Client: The target is a glycosyl transferase family 1 domain-containing protein from Enterobacteriaceae.

Target sequence: MAFIGRIRPRSGLEELLKASSIVKTKFPELTVEIIGSGEEPYIKTLKVEYPFANFIGGLYNQEDIISATKGCPIGVYGGDAGLSTVHYMSLGLAAIVHNDLLNHMGPEPSYVRDGYNGILFERNNINDLADKICLLFGNEELTYNLRKNALKTFKELSSPSMAEKLLDIIFNKEVK

Starting minibinder: MSPETRREVRRLIRQYTYQMISEAQREFERRLREVSDPELAQIYREVIEEIKERMEYMEENGMQ

A model of the two together, with the target as the first chain:
């Protein structure tokens, strides 16, 4: 599974790693790919406590992100999420974010529809997060459908494109 | 670009992931190669510069 984002306490990476410890008792082959960076002393403490986690660092080349997430069926945020939700969907990952949708870092977690394109877990409930991860690793058909619908959701959200929106600003403000 | 337009461009760029602004950069570079209007060409260069500055900021601050 993957985490993609800024590493700080509010991102809930520690909560994700606690849940991952529980999941590994049932799925010992679980891999946790962590893409992003943050304060070095904080990351160092997480590496010591959770040596099974693969801290990759920030990746900014599309081919590197695709390679690092290859074989990951899900993208997870243990805390308050934002644009990473859309990023997971763009990669065809089923998103797992907490259910307090109005109290995230941004509006993007509200694009998750529980059981359609991702799964919601109870905010601050590590055992519920672990249960939802186990549900997906134990059900390939559910996971496949969530991933397919996540990519479909991304395609719907990407129209108009960012380039088209930028062109609209230019032609409405600079050319007229 | 006018200062007002530059602020709107910056605001929009900040609402997207690194991957999405990188894709927009490539589209603007393609358009820059084909445009004949020198004033529009200059605007495209300024947009590309704003995107590149944001990408560098994101890399330096661990943002994705």

Consultant: All the structures and binding effects discussed here are computed predictions, not measurements.

Client: How would Q19E change the binder's engagement with the target?

Consultant: It weakens predicted engagement. Gln19, in the binder's second helix, rests against target Gln62 and Ile65, while glutamate keeps only Gln62. A charge may be less welcome beside the nonpolar isoleucine. The starting design remains the current lead.

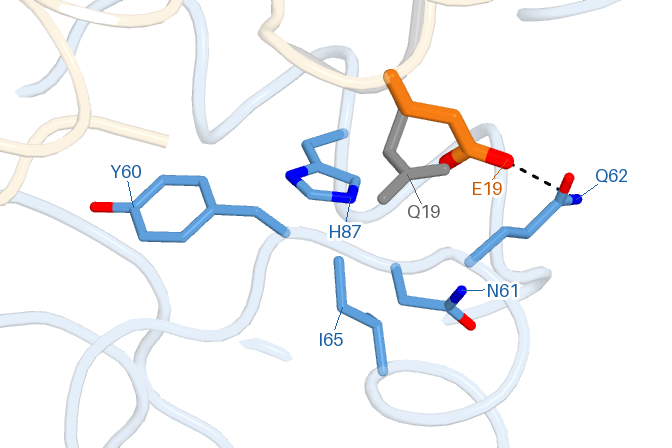
Q19E with target Tyr60, Gln62 and Ile65, showing the old side chain in gray, the new in orange and target residues in blue. Throughout, dashed lines are the polar contacts of just the one model drawn; the text goes by what most predictions agree on, which may be fewer bonds.

Client: Is E4H/E27H/E59D deleterious to binding?

Consultant: Yes, it is predicted to be strongly deleterious. Binder position 4 trades its salt bridge to target Lys173 for a hydrogen bond. Positions 27 and 59 still meet target Ala163 and Tyr60, but the losses elsewhere include binder Met63's backbone hydrogen bond to Tyr60. No single substitution can be blamed.

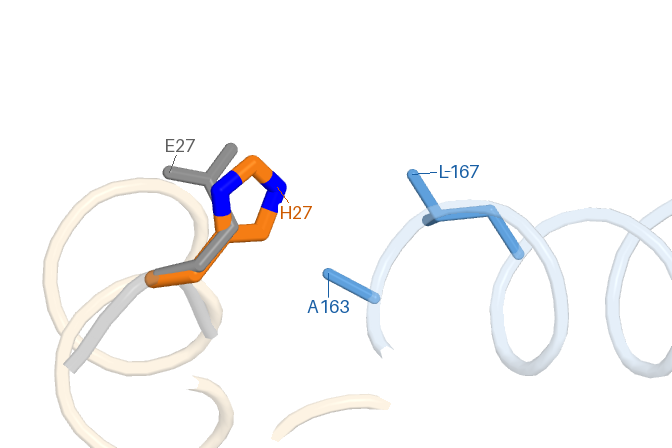
E27H beside target Ala163 and Leu167.

Client: Q15I: good idea or bad idea for binding?

Consultant: Bad idea; predicted binding drops. Either side chain at this first-helix position only grazes target Leu83. Elsewhere, binder Leu12 loses target Ile169, while binder Arg26 gains a hydrogen bond to target Gln62. The local contacts do not explain the drop.

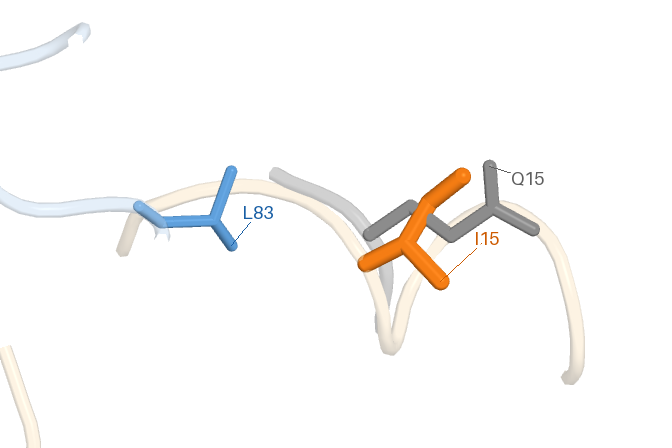
Q15I near target Leu83.

Client: Should I prioritize Y16H when choosing which binders to make?

Consultant: Yes; predicted binding rises, and this candidate becomes the current lead. In the loop after the binder's first helix, histidine stays against target Met162 but gives up tyrosine's hydrogen bond to target Lys165. Binder Thr5, Thr17 and Val47 also lose contacts, so the gain has no evident structural explanation.

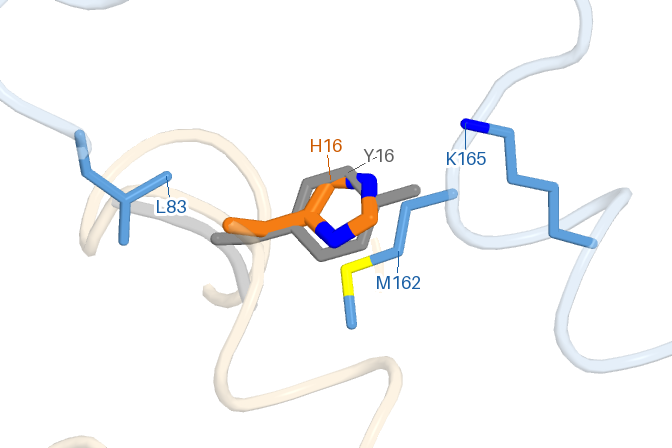
Y16H among target Leu83, Met162 and Lys165.

Client: Does E59V gain or lose affinity compared with the current lead?

Consultant: It loses a great deal of predicted affinity. Glu59, in the binder's third helix, lies against target Tyr60, and with valine the binder cannot be placed reliably. Short, beta-branched valine may both unsettle the helix and fit the tyrosine poorly.

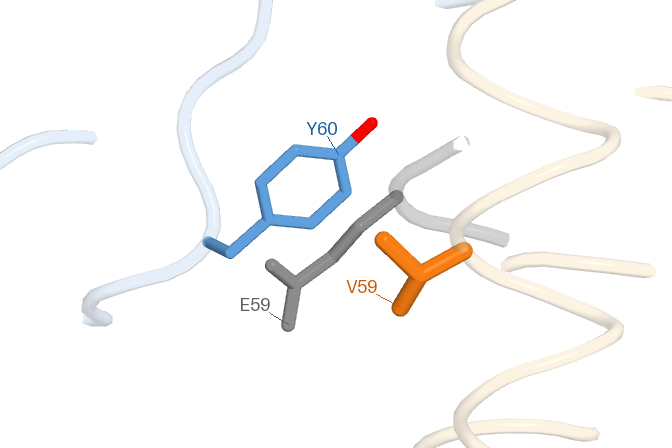
E59V overlaid on the earlier design's pose, beside target Tyr60.

Client: Rate H16F: helps, hurts, or neutral?

Consultant: It hurts modelled binding. Phenylalanine meets target Met162 as histidine does, and binder Val47 regains target Ile170, so the contacts offer little explanation. Perhaps this loop position prefers a ring with a polar group.

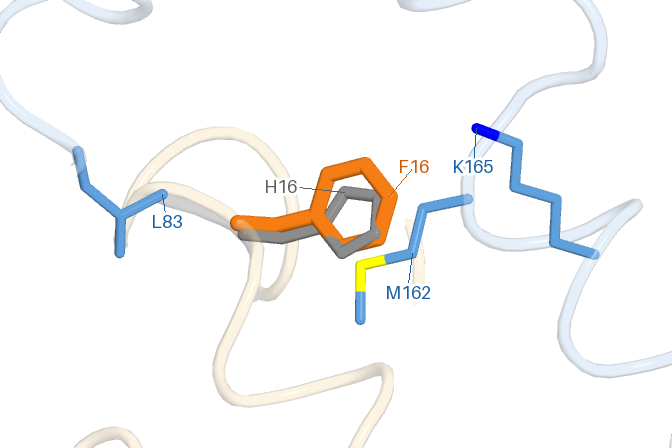
H16F with target Leu83, Met162 and Lys165.

Client: How would Q64R change engagement?

Consultant: It sharply weakens predicted engagement. The binder's terminal Gln64 touches target Ile4 and hydrogen-bonds to target Tyr60 and the Leu59 backbone. Arginine holds on to Tyr60 alone, and binder Tyr18 and Gln19 lose their own links to that residue. The longer, charged side chain probably fits this site poorly.

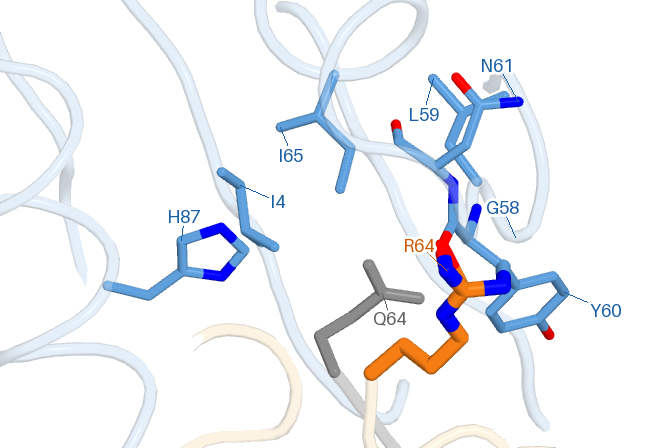
Q64R among target Ile4, Leu59, Tyr60 and His87.

Client: Is G62L deleterious to binding?

Consultant: Yes, severely so in the prediction. Gly62, in the binder's closing loop, skims target Gly5, Arg6, Ser37 and Tyr60. With leucine, no dependable bound arrangement emerges. The loop may need glycine's small size or backbone freedom.

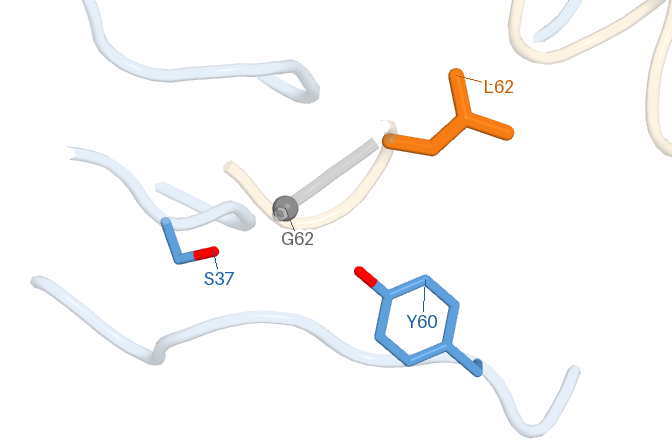
G62L superimposed on the earlier design's pose, near target Ser37 and Tyr60.

Client: R14T: good idea or bad idea?

Consultant: Neither, really. Expected binding holds about steady. Both residues at this first-helix position only brush target Leu83, so there seems to be little to gain or lose. The current lead keeps Arg14.

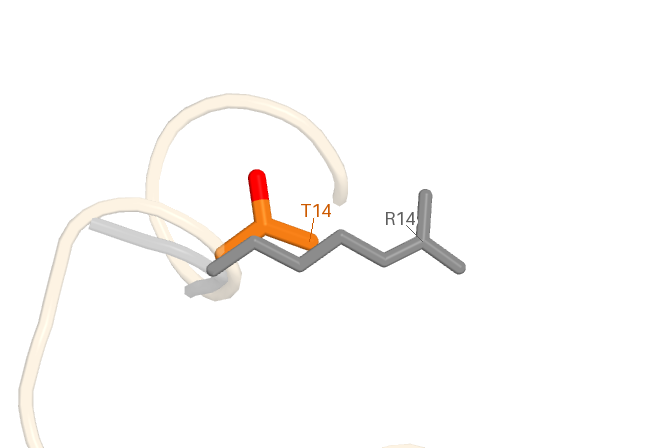
R14T, with no target residue close enough to draw.

Client: Should I prioritize G62D?

Consultant: No; predicted binding falls. Aspartate settles against target Ser37, which glycine hardly reaches, but binder Thr17 loses target His87. Together with the leucine result, this suggests that a side chain here disturbs the loop even when it finds a partner.

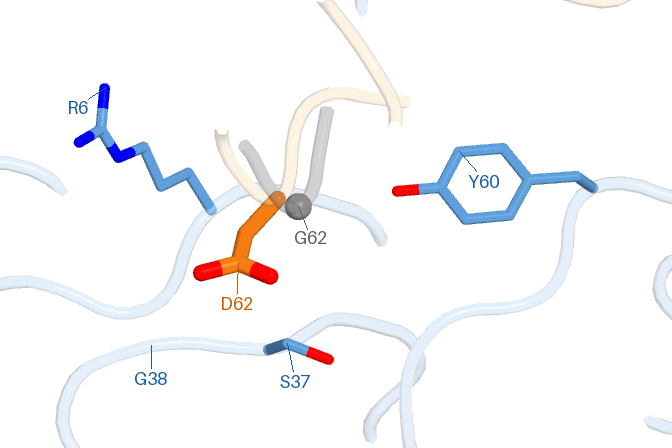
G62D with target Arg6, Ser37, Gly38 and Tyr60.

Client: Does M20P gain or lose affinity?

Consultant: It loses heavily in computed affinity. Binder Met20 leans on target Phe154, whereas proline makes no lasting contact. Binder Tyr44 also loses target Ile170, though Val47 picks it up. Proline restricts the backbone and lacks an amide hydrogen, so distortion of the second helix is a plausible cause.

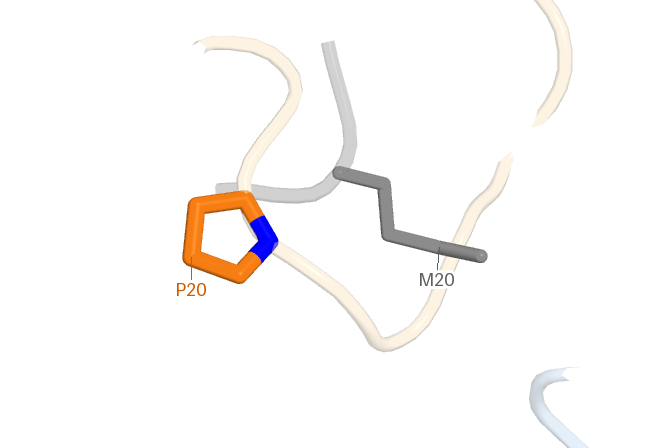
M20P with the old binder laid onto the new pose and no target residue near enough to draw.

Client: Rate M55K/E59R/M63E: helps, hurts, or neutral?

Consultant: It helps predicted binding, and all three substitutions enter the current lead. Binder position 55 has no stable target contact before or after. Arg59 still lies against target Tyr60, and Glu63 keeps the backbone hydrogen bond to it while dropping methionine's contact with target Arg6. Charged residues may suit these spots better than methionines, but the contacts do not explain the gain, and no one substitution earns the credit.

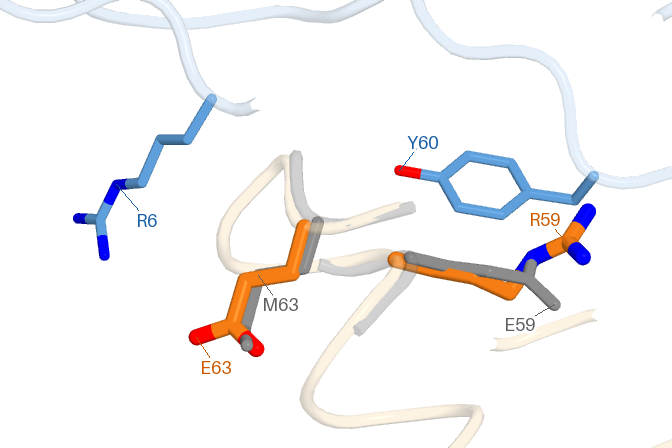
M63E and E59R beside target Arg6 and Tyr60.

Client: How would L12A change engagement?

Consultant: It greatly weakens modelled engagement. Leu12, in the binder's first helix, nestles against Lys165, Leu166 and Ile169 on a target helix. With alanine, the binder's placement becomes uncertain. A methyl group is probably too small to cover that largely nonpolar surface.

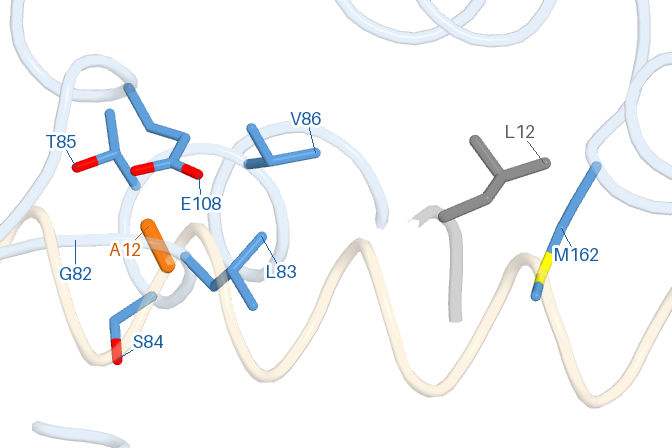
L12A overlaid on the earlier design's pose, with target Leu83, Val86, Glu108 and Met162.

Client: Is H16D/I21P/Y44L deleterious?

Consultant: Yes, the predicted damage is large. Binder His16 and Ile21 contact target Met162, and binder Tyr44 contacts target Leu167, but this candidate has no trustworthy docked structure. A charge beside methionine, a proline in the second helix or the lost aromatic ring in the third could each contribute.

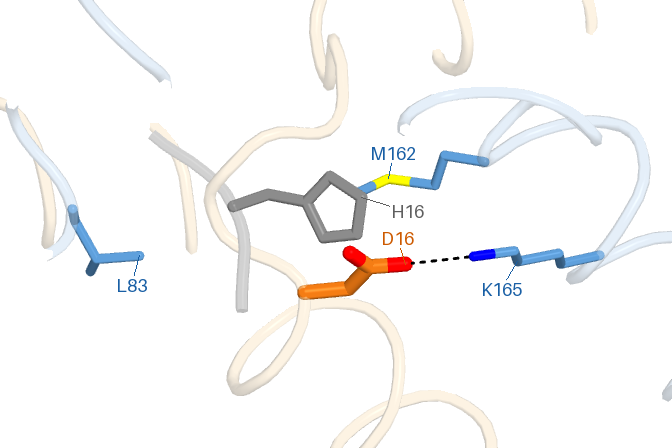
H16D with target Leu83, Met162 and Lys165.

Client: H16Y: good idea or bad idea?

Consultant: Neither; predicted binding stays about level, and His16 is retained. Tyrosine keeps target Met162 and restores the hydrogen bond to target Lys165, apparently without net benefit. Histidine's earlier advantage may depend on the rest of the binder, which has since changed.

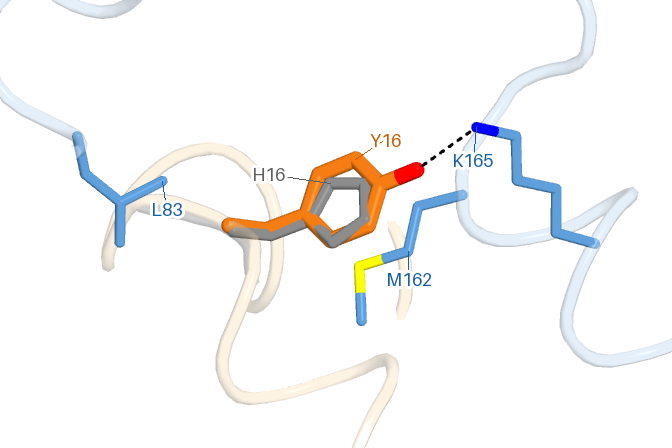
H16Y beside target Leu83, Met162 and Lys165.

Client: Should I prioritize T5Y?

Consultant: No; expected binding falls. Thr5, in the binder's first helix, touches and hydrogen-bonds to target Glu174. Tyrosine instead reaches target Val175 and the backbone of Asn172 and Lys173. Meanwhile, binder Ser2 loses its hydrogen bonds to Glu174, and binder Glu4 its salt bridge to Lys173. The bulky ring seems to displace a more useful polar network.

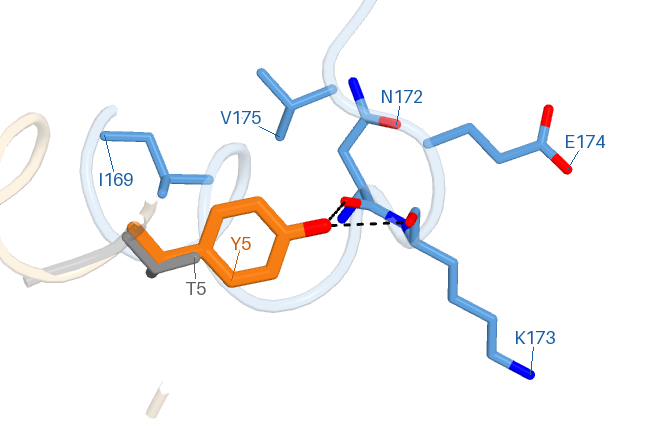
T5Y among target Asn172, Lys173, Glu174 and Val175.

Client: Does M20Q gain or lose affinity?

Consultant: It gains predicted affinity and joins the current lead. Methionine rests on target Phe154, while glutamine only skirts target Val86, Phe154 and Met162, so added contact is not the explanation. A polar, helix-compatible residue may suit this edge of the interface. That also suggests proline's problem lies in the backbone more than in losing Phe154.

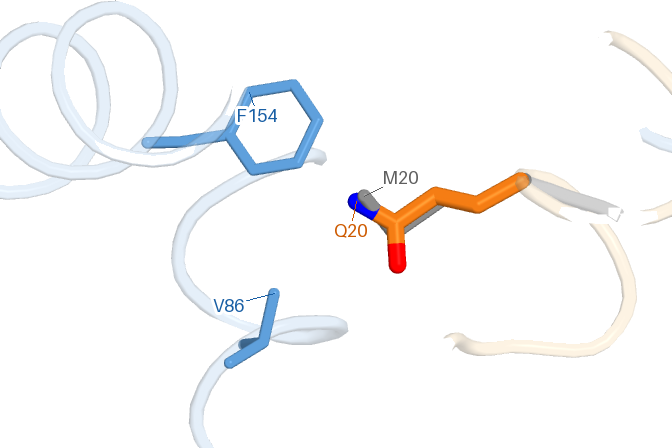
M20Q near target Val86 and Phe154.

Client: Rate I13A/Y44V/M58W: helps, hurts, or neutral?

Consultant: It hurts predicted binding badly, and the binder shifts on the target. Binder Ala13 scarcely reaches target Met162, and Val44 loses tyrosine's hold on target Leu167 and Ile170. Binder position 58 goes from grazing target Tyr60 to resting on target Leu83. Shrinking two hydrophobic side chains may outweigh the new contacts, though the tryptophan could itself drive the shift.

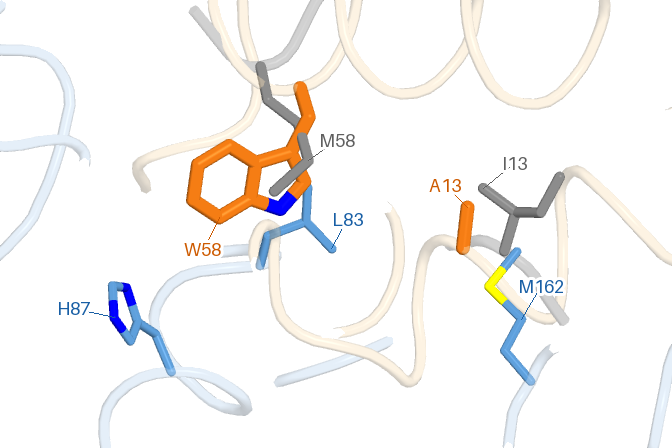
M58W and I13A with target Leu83, His87 and Met162, the old binder laid onto the new pose.

Client: How would L12M/I43N/Q64E change engagement?

Consultant: It weakens predicted engagement greatly. Binder Met12 keeps target Lys165 and Leu166 and adds Ile169. Binder Asn43 still meets target Ile170 and Glu174, but puts a polar amide against the isoleucine. Binder Glu64 keeps target Ile4 and Gly5 while losing Tyr60 and the hydrogen bond to the Leu59 backbone. The latter two substitutions look the likelier causes, but neither is isolated.

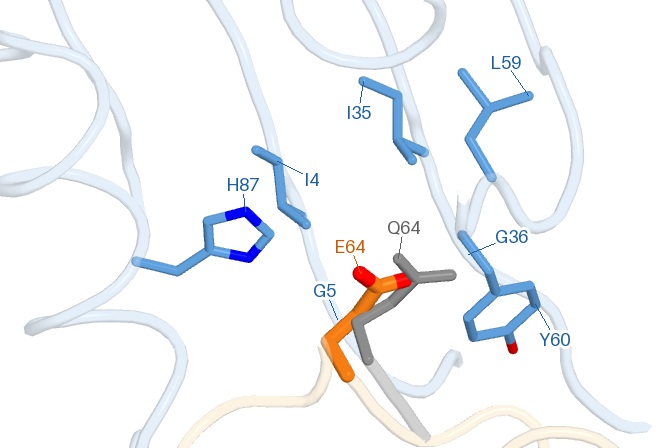
Q64E among target Ile4, Gly5, Leu59 and Tyr60.

Client: Which design comes out best overall?

Consultant: The one carrying Y16H/M20Q/M55K/E59R/M63E. It is predicted to bind far better than the starting design, and its interface is modelled with confidence.

Final sequence: MSPETRREVRRLIRQHTYQQISEAQREFERRLREVSDPELAQIYREVIEEIKERKEYMRENGEQ

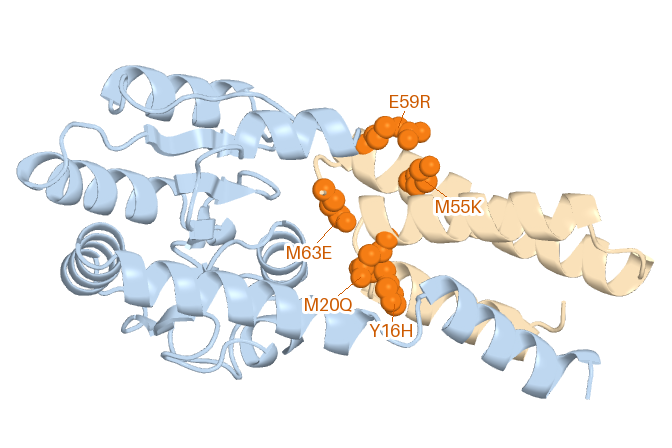
The whole final complex, with the target pale blue, the binder pale orange and side chains that differ from the start as orange spheres.

Client: What does this target want from a binder?

Consultant: The predictions favor hydrophobic cover along the target helix from Met162 to Phe171, supplied by binder Val9, Leu12, Ile13, Ile21, Phe28, Leu40, Ile43 and Tyr44. Leu12 has the clearest individual evidence for needing bulk. At the end of that helix, they favor small polar binder residues, Ser2 and Thr5, bonded to target Glu174, with binder Glu8 paired to target Lys173.

A second patch centers on target Tyr60. There the predictions favor neutral glutamines at binder positions 19 and 64, glycine at 62 and a long side chain at 59, with Lys55, Arg59 and Glu63 supported only as a set. Elsewhere on the binder, they favor histidine or tyrosine at 16 and glutamine at 20.

They disfavor prolines in the second helix, trimming the large hydrophobic residues, charges at 19 or 64, valine at 59, isoleucine at 15, phenylalanine at 16 and added bulk at 5 or 62, even where a larger side chain makes new contacts.